The target is small ribosomal subunit protein bS16: MIKLRLKRYGKKREASYRIVAMTSLSRREGRPLEELGFYNPRTDETRLDVPAIVRRLQQGAQPTRTVRNILQKANVFEQLKSRSNAEPNSSESEPEPVS

The starting antibody Fv, numbered sequentially along each chain, is: VH: QVQLVQSGAEVKKPGASVKVSCKASGYTFTSYALSWVRQAPGQGLEWMGVIWDGGSTNYAQKLQGRVTMTTDTSTSTAYMELRSLRSDDTAVYYCARLTVSSPEVWGQGTTVTVSS VL: DIQMTQSPSSLSASVGDRVTITCRASEDTDDTLSWYQQKPGKAPKLLIYADDLLQTGVPSRFSGSGSGTDFTLTISSLQPEDFATYYCQQYSDGATFGQGTKLEIK

Modelled complex:
């Protein structure tokens, strides 16, 4: 089972998160299979690798409720619904990470 | 026209094995996971397991050791084998394609009857 | 390990009624929930995934809600074709289905 979850990064009151793919058997602080984006809850700043996220969701990955809410706000599930045989997500394919 | 077409009904004796096939069409077979779900007569749905696009599997704990799920990517076909059959394995067996861990496209079902 | 309990086990309702079916998880695993419809002799059909997202081709009278351990499927105006059994499902270490709710149209 692959899960899409937030992994905490940064200071206690200034925490930021990476959105990551992990196996369900991985330890909470284990190494992720793939980094998929960035989320800062304080500023609501979000950066997503949408093509990679769509691929993981198609492969049966399960988002946690918090990640699901982020993806819905960014319209990621709408891209999944398209079932397109065309090339994916032409303009969203290169999200820039925020450091 | 995404389709999952399963093999035909089977009648087995206790102690035998059964292997059900599920042929996929209308999509890229290797891009999706497949799950198997069964339903005994008059009963609810019971999840059996999942096979991921890389061939790894996760089985329901009560079936661990008796079930094997495989795929043949050259024919776009998934297989579920259940061994050491018992009368309470009598059920309709479904394959289903997953999206977001949810069975979204289902096969027509395969009836397996286990009787002495 | 997760048990899913649906309520009610069965109900009868008239065309046009608002129908509510509930599903309770034995614990909160932070996992999303899906809903299925199954008609006699047919394979199940996905209605709702990821708690409240409507599957393509499913009429908008179906909706999902809830969080934590308590989830609800609502049919806002019951139609004759909605006679079926409904299942919830949550995925954690494996999938668990609720026991089903049989909806009969009066």
């Amino acid at each position: 089972m692959i899960k899409l979850r937030l992994k905490r990064y940064g200071k206690k009151r200034e925490a930021s998160y990476r959105i990551v793919a992990m196996t369900s058997l991985s330890r909470r602080e284990g190494r992720p299979l793939e980094e998929l984006g960035f989320y800062n809850p304080r500023t609501d700043e979000t950066r997503l690798d949408v093509p990679a996220i769509v691929r993981r969701l198609q492969q049966g990955a399960q988002p946690t409720r918090t990640v699901r809410n982020i993806l819905q706000k960014a319209n990621v599930f709408e891209q999944l619904k398209s079932r397109s045989n065309a090339e994916p997500n032409s303009s969203e394919s290169e999200p820039e990470p925020v450091s | 026209q995404v389709q999952l077409v399963q093999s035909g009904a089977e009648v087995k004796k206790p102690g035998a094995s059964v292997k059900v096939s599920c042929k996929a069409s209308g999509y890229t077979f290797t891009s999706y996971a497949l799950s198997w779900v069964r339903q005994a007569p008059g009963q609810g749905l019971e999840w059996m397991g999942v096979i991921w696009d890389g061939g790894s599997t996760n089985y329901a704990q009560k079936l661990q050791g008796r079930v094997t799920m495989t795929t043949d990517t050259s024919t776009s076909t998934a297989y579920m084998e259940l061994r050491s059959l018992r009368s309470d394995d009598t059920a309709v067996y479904y394959c289903a394609r997953l999206t977001v861990s949810s069975p979204e496209v289902w096969g027509q079902g395969t009836t397996v009857t286990v009787s002495s | 390990d997760i048990q899913m309990t649906q309520s009610p086990s069965s109900l009868s309702a008239s065309v046009g009624d608002r129908v509510t079916i509930t599903c309770r998880a034995s614990e909160d695993t932070d996992d999303t929930l899906s809903w299925y419809q199954q008609k006699p002799g047919k394979a199940p059909k996905l209605l709702i995934y990821a708690d409240d997202l409507l599957q393509t081709g499913v009429p908008s009278r179906f909706s999902g809600s809830g969080s934590g351990t308590d989830f609800t499927l609502t049919i806002s105006s019951l139609q004759p074709e909605d006679f079926a059994t409904y299942y919830c499902q949550q995925y954690s270490d494996g999938a668990t289905f609720g026991q089903g709710t049989k909806l009969e149209i009066k």

All structures and binding effects described here are inferred by computation, not observed.

## Step 1: heavy Y32

The mutation is Y to Q at heavy position 32, where the CDR-H1 ring rests against target Q58. In silico, this should sharply lower affinity, so the starting design remains the parent sequence. No reliable complex emerges. Flexible glutamine probably cannot replace the ring's broad packing surface.

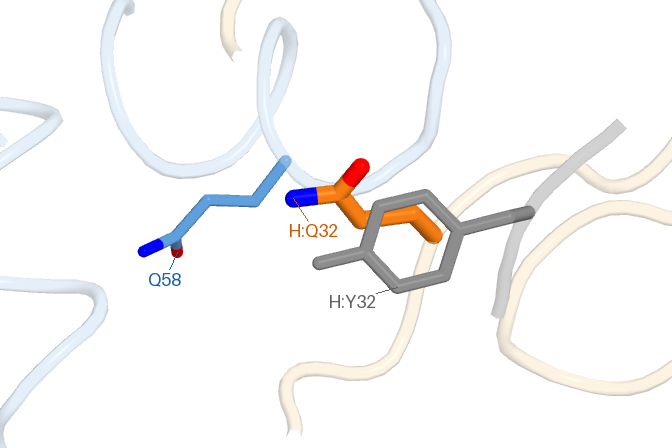
Heavy Y to Q at position 32 beside target Q58, with the old side chain gray, the new one orange and target residues blue. Throughout, dashed lines are the polar contacts of just the one model drawn; the text follows the consensus of the predictions, so the two can differ.

## Step 2: heavy S101, light L53 and L54

The mutations are S to G at heavy position 101 and L to V at light positions 53 and 54. S101 hydrogen-bonds to the target's G60 backbone and touches Q62. L53 lies against target Q72 and F77, while the L54 backbone bonds to target K81. The modelled binder becomes far less sticky, and the set is dropped. Its placement is uncertain, and no single mutation can be blamed.

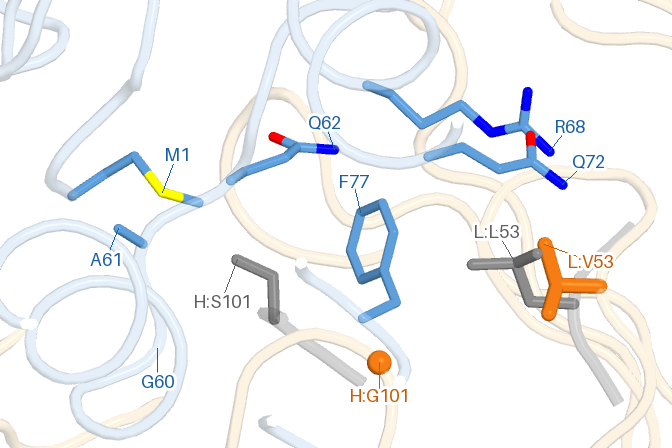
Heavy S to G at position 101 and light L to V at position 53, overlaid near target G60, Q62, Q72 and F77.

## Step 3: light Y49

The mutation is Y to F at light position 49, a framework site grazing target F77 and K81. Predicted binding holds steady, and the parent sequence stands. Phenylalanine makes the same faint contacts, suggesting that the hydroxyl is dispensable.

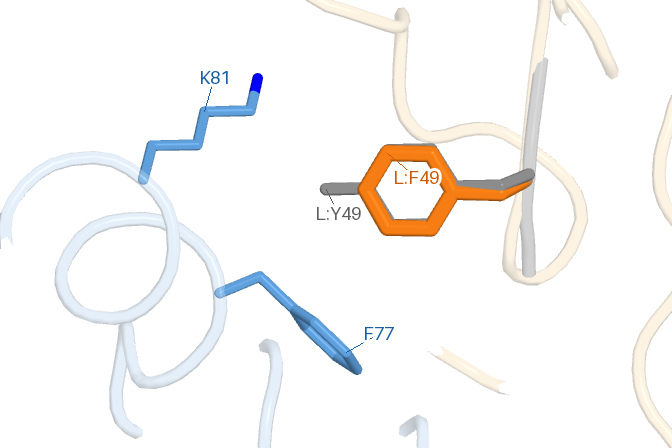
Light Y to F at position 49, with target F77 and K81.

## Step 4: heavy S101, light D28 and D52

The mutations are S to Y at heavy position 101, D to I at light position 28 and D to G at light position 52. The serine contacts target G60 and Q62, and the aspartates form salt bridges with target R65 and R68, respectively. In silico, affinity should hardly change, and none is kept. Both bridges vanish, as does one from light D30 to R65. However, heavy Y101 covers target M1, G60 and Q62, and light D30 pairs with target K3, so gains may offset losses.

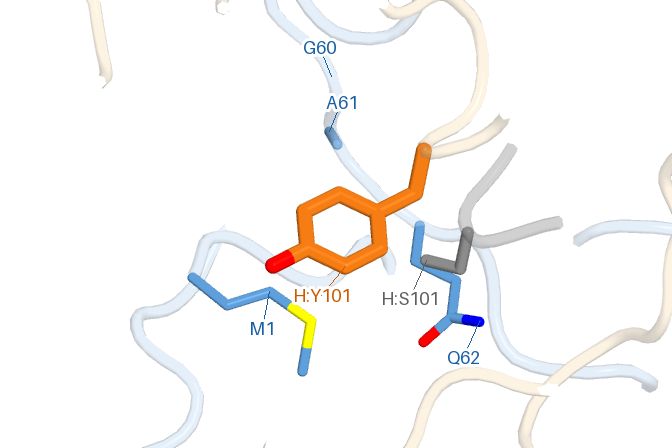
Heavy S to Y at position 101, with target M1, G60, A61 and Q62.

## Step 5: heavy V100

The mutation is V to P at heavy position 100 in CDR-H3. Valine nestles against target L57, P63 and F77 and shares a backbone hydrogen bond with L57. The model makes this binder much less sticky, so valine stays. No dependable pose forms, plausibly because proline lacks an amide hydrogen and constrains the loop.

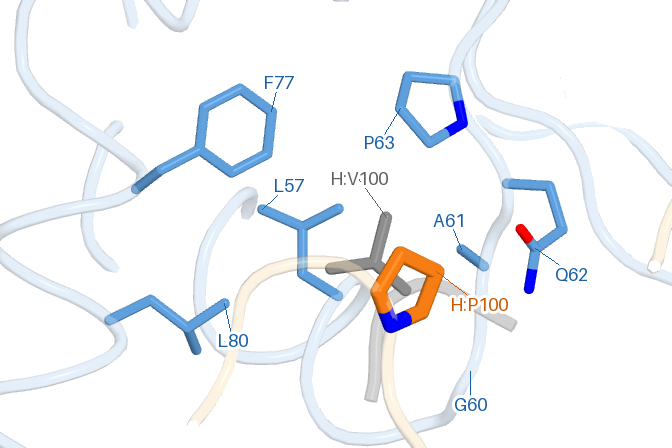
Heavy V to P at position 100, with target L57, P63 and F77.

## Step 6: heavy R97

The mutation is R to S at heavy position 97, at the base of CDR-H3, where arginine has no lasting target contact. Computed binding deteriorates severely, and arginine is retained. The complex becomes uncertain, which the contacts do not explain. Arginine may support the loop's shape.

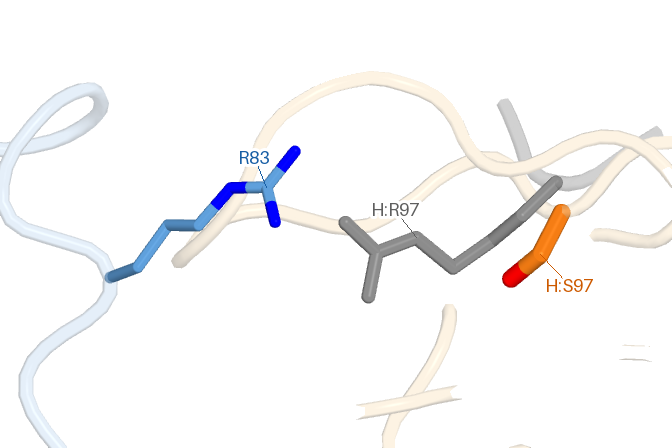
Heavy R to S at position 97, overlaid near target R83.

## Step 7: light L54

The mutation is L to Q at light position 54 in CDR-L2, whose backbone bonds to target K81. In silico, this should leave affinity about the same, and it is not adopted. The bond persists, as expected of a contact that needs no particular side chain.

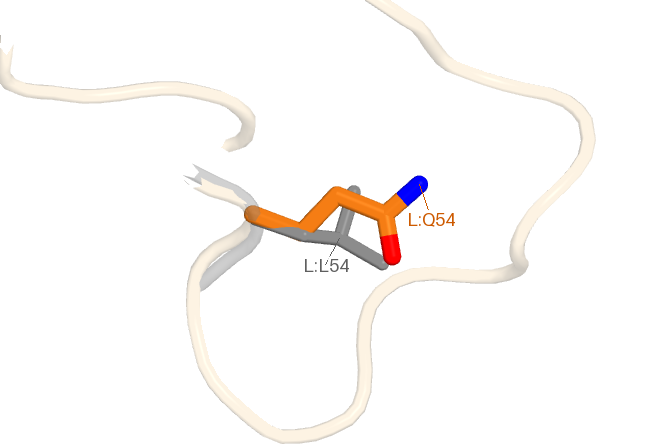
Light L to Q at position 54, with no target residue close enough to be drawn.

## Step 8: light L53

The mutation is L to E at light position 53, which leans on target Q72 and F77. The binder is predicted to be far less sticky, and leucine stays. No credible pose is found. Burying a carboxylate against F77 would likely cost hydration and forfeit hydrophobic packing.

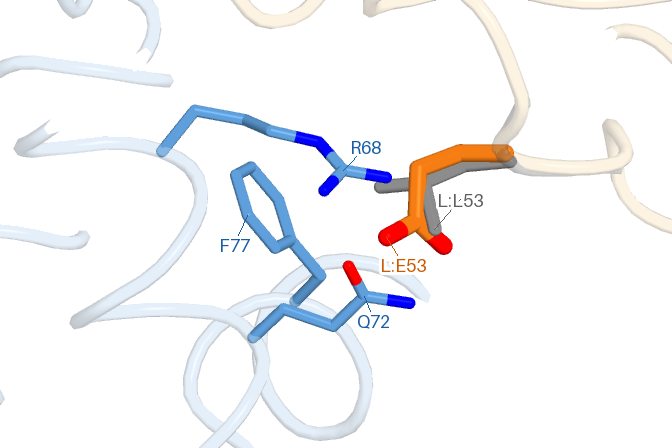
Light L to E at position 53, overlaid near target R68, Q72 and F77.

## Step 9: heavy S31 and T99, light Y91

The mutations are S to T at heavy position 31, T to L at heavy position 99 and Y to S at light position 91. The old residues respectively brush target Q58 and Q59, touch L80 and rest on M1. Predicted binding improves, and all three enter the parent sequence.

Heavy T31 now packs against target Q58, heavy L99 meets target L80, and the light S91 backbone bonds to target Q62. Heavy D53 loses its hold on target Q59. Leucine plausibly suits the nonpolar L80, but the credit belongs to the set.

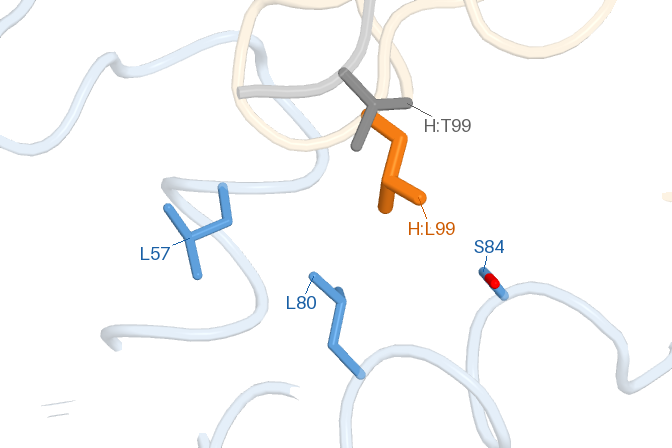
Heavy T to L at position 99, with target L57, L80 and S84.

## Step 10: light A50

The mutation is A to R at light position 50, whose backbone bonds to target R68. In silico, this should greatly lower affinity, and it is discarded. The model settles on no clear pose. A long cation beside R68 probably brings both crowding and repulsion.

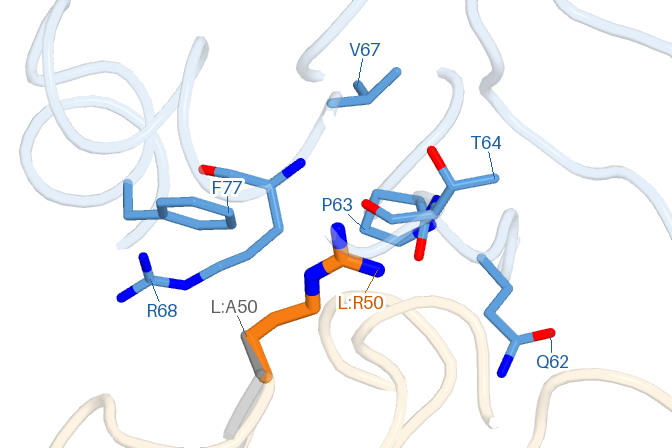
Light A to R at position 50, overlaid near target P63, R68 and F77.

## Step 11: light D30

The mutation is D to E at light position 30 in CDR-L1, which holds target R65 by a backbone hydrogen bond and a salt bridge. The modelled binder is about as sticky as before, and aspartate remains. Glutamate only skims target T64 and R65, suggesting that those particular bonds are not essential.

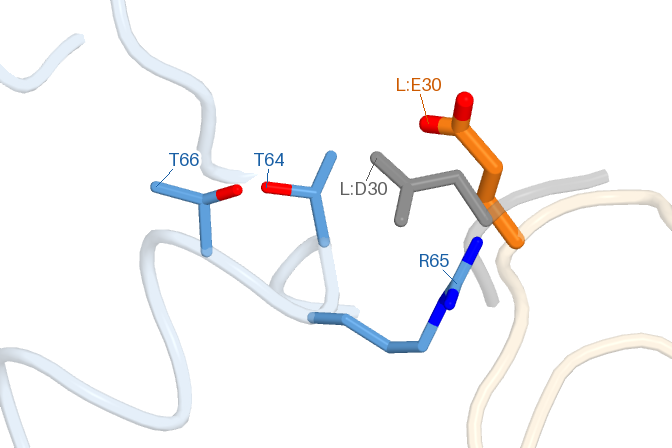
Light D to E at position 30, with target T64, R65 and T66.

## Step 12: light Y49

The mutation is Y to T at light position 49, at the edge of target F77 and K81. Computed binding deteriorates steeply, so tyrosine stays. No trustworthy complex results. Since phenylalanine is tolerated, the ring seems to matter, perhaps by bracing neighboring loops.

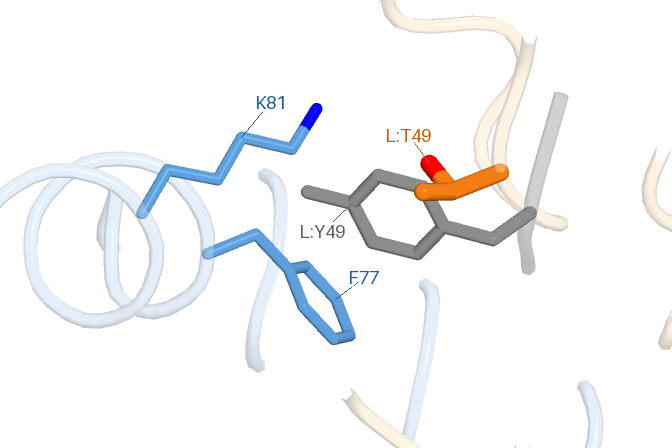
Light Y to T at position 49, with target F77 and K81.

## Step 13: heavy A33, light D30 and D31

The mutations are A to G at heavy position 33, D to R at light position 30 and D to F at light position 31. The alanine grazes target Q58 and Q59. Both aspartates bond to target R65, and D31 also pairs with target K3 and touches Q62. In silico, affinity should fall drastically, and the set is dropped. The pose is unresolved. Added bulk and positive charge near R65 are plausible causes, though neither is isolated.

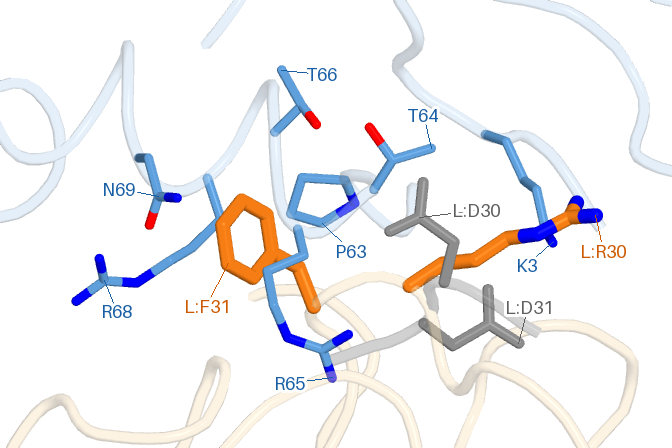
Light D to R at position 30 and D to F at position 31, overlaid near target K3, R65 and R68.

## Step 14: heavy L99

The mutation is L to I at heavy position 99, which sits against target L80. Modelled stickiness is essentially unchanged, and leucine remains. Isoleucine keeps the contact, so either branching pattern appears to fit.

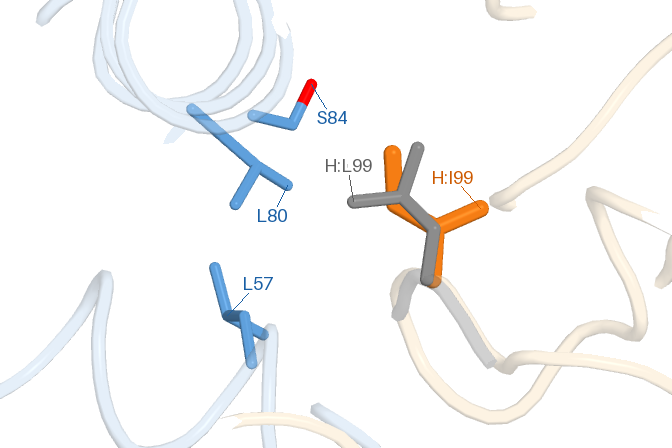
Heavy L to I at position 99, with target L57, L80 and S84.

## Step 15: heavy S101

The mutation is S to G at heavy position 101, where serine now rests on target Q62. Predicted binding improves, and glycine joins the parent sequence. Its backbone bonds to those of target G60 and A61, while heavy A33 gains a backbone bond with target Q59.

Losing the side chain probably lets the two loops draw together. This casts suspicion on the light-chain valines in step 2, although the parent sequence differed then.

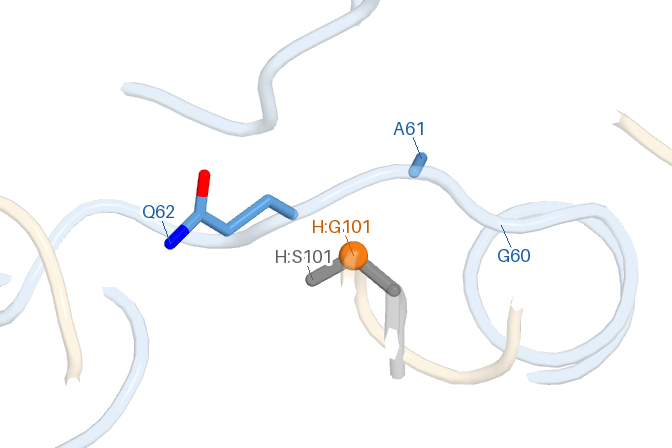
Heavy S to G at position 101, with target G60, A61 and Q62.

## Step 16: heavy T31

The mutation is T to D at heavy position 31, now packed against target Q59. In silico, this should lower affinity, so threonine is kept. Aspartate makes a backbone bond with Q59, and other polar contacts appear, but heavy A33 and G101 lose their backbone bonds to target Q59 and G60. Those losses may outweigh the gains.

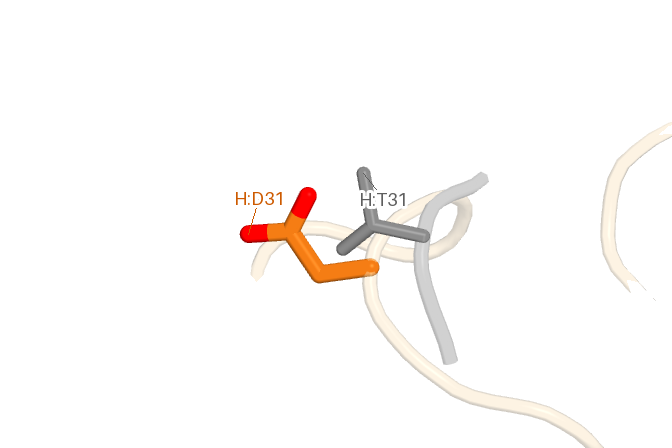
Heavy T to D at position 31, with no target residue close enough to be drawn.

## Step 17: light D31

The mutation is D to A at light position 31, which forms a salt bridge with target K3 and a backbone bond to target R65. The modelled binder becomes stickier, and alanine is carried forward. The pose shifts: A31 packs against target R65 and R68, and light D30 regains a salt bridge with R65. A small nonpolar group may fit the arginines' aliphatic stems, though the shift complicates that reading.

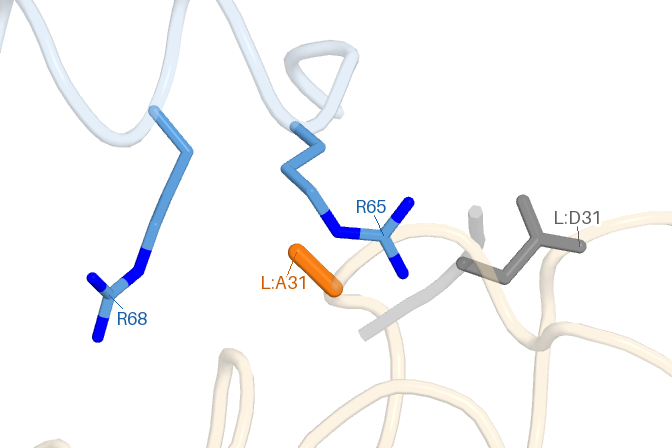
Light D to A at position 31, with target R65 and R68.

## Step 18: heavy W52

The mutation is W to Y at heavy position 52 in CDR-H2, which covers target M1 and I2. Computed binding deteriorates, and tryptophan stays. Tyrosine keeps M1 but loses I2, probably because its smaller ring cannot span both.

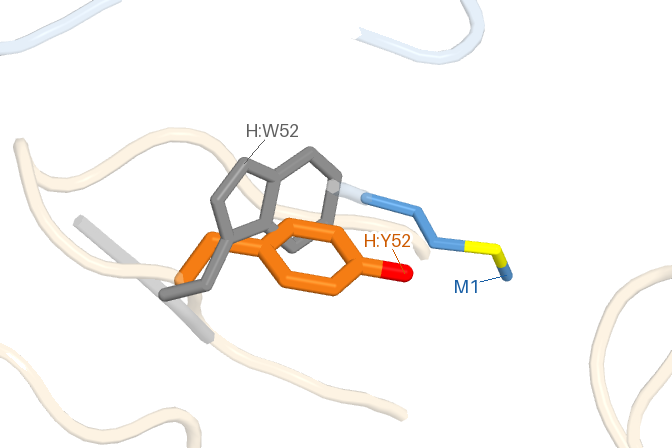
Heavy W to Y at position 52, with target M1.

## What the predictions favor

The best design comes from step 17 and carries heavy T31, L99 and G101 with light A31 and S91. Its predicted binding is far better than that of the starting design, and its modelled interface is moderately confident.

Its sequence is: VH: QVQLVQSGAEVKKPGASVKVSCKASGYTFTTYALSWVRQAPGQGLEWMGVIWDGGSTNYAQKLQGRVTMTTDTSTSTAYMELRSLRSDDTAVYYCARLLVGSPEVWGQGTTVTVSS VL: DIQMTQSPSSLSASVGDRVTITCRASEDTDATLSWYQQKPGKAPKLLIYADDLLQTGVPSRFSGSGSGTDFTLTISSLQPEDFATYYCQQSSDGATFGQGTKLEIK

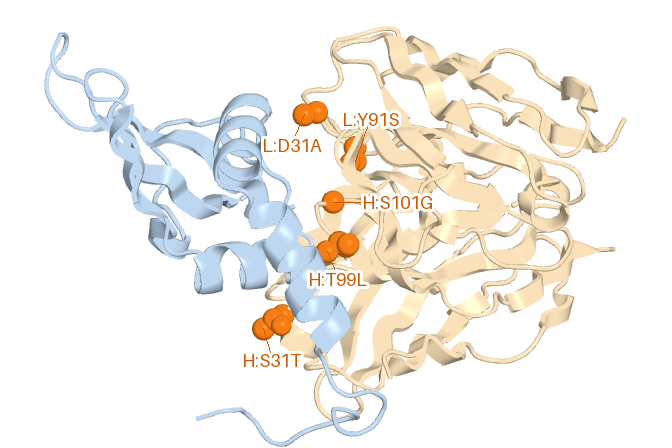
The final complex, with the target pale blue, the binder pale orange and side chains that differ from the start as orange spheres.

The predictions favor nonpolar cover for target L57, P63, F77 and L80, supplied by heavy V100, leucine or isoleucine at heavy position 99, light L53 and an aromatic ring at light position 49. Target M1 and I2 suit the broad ring of heavy W52. The target's L57 to Q62 stretch favors close backbone pairing, with glycine at heavy position 101, flanked by heavy T31 and Y32.

Around target R65 and R68, the models favor small residues at light positions 31 and 50. Aspartates at light positions 28, 30 and 52 supply complementary charge, although individual salt bridges appear expendable.

The predictions argue against positive bulk near those arginines, a carboxylate against target F77, proline at heavy position 100 and aspartate at heavy position 31. They also favor keeping heavy R97, which seems to matter without any lasting contact of its own.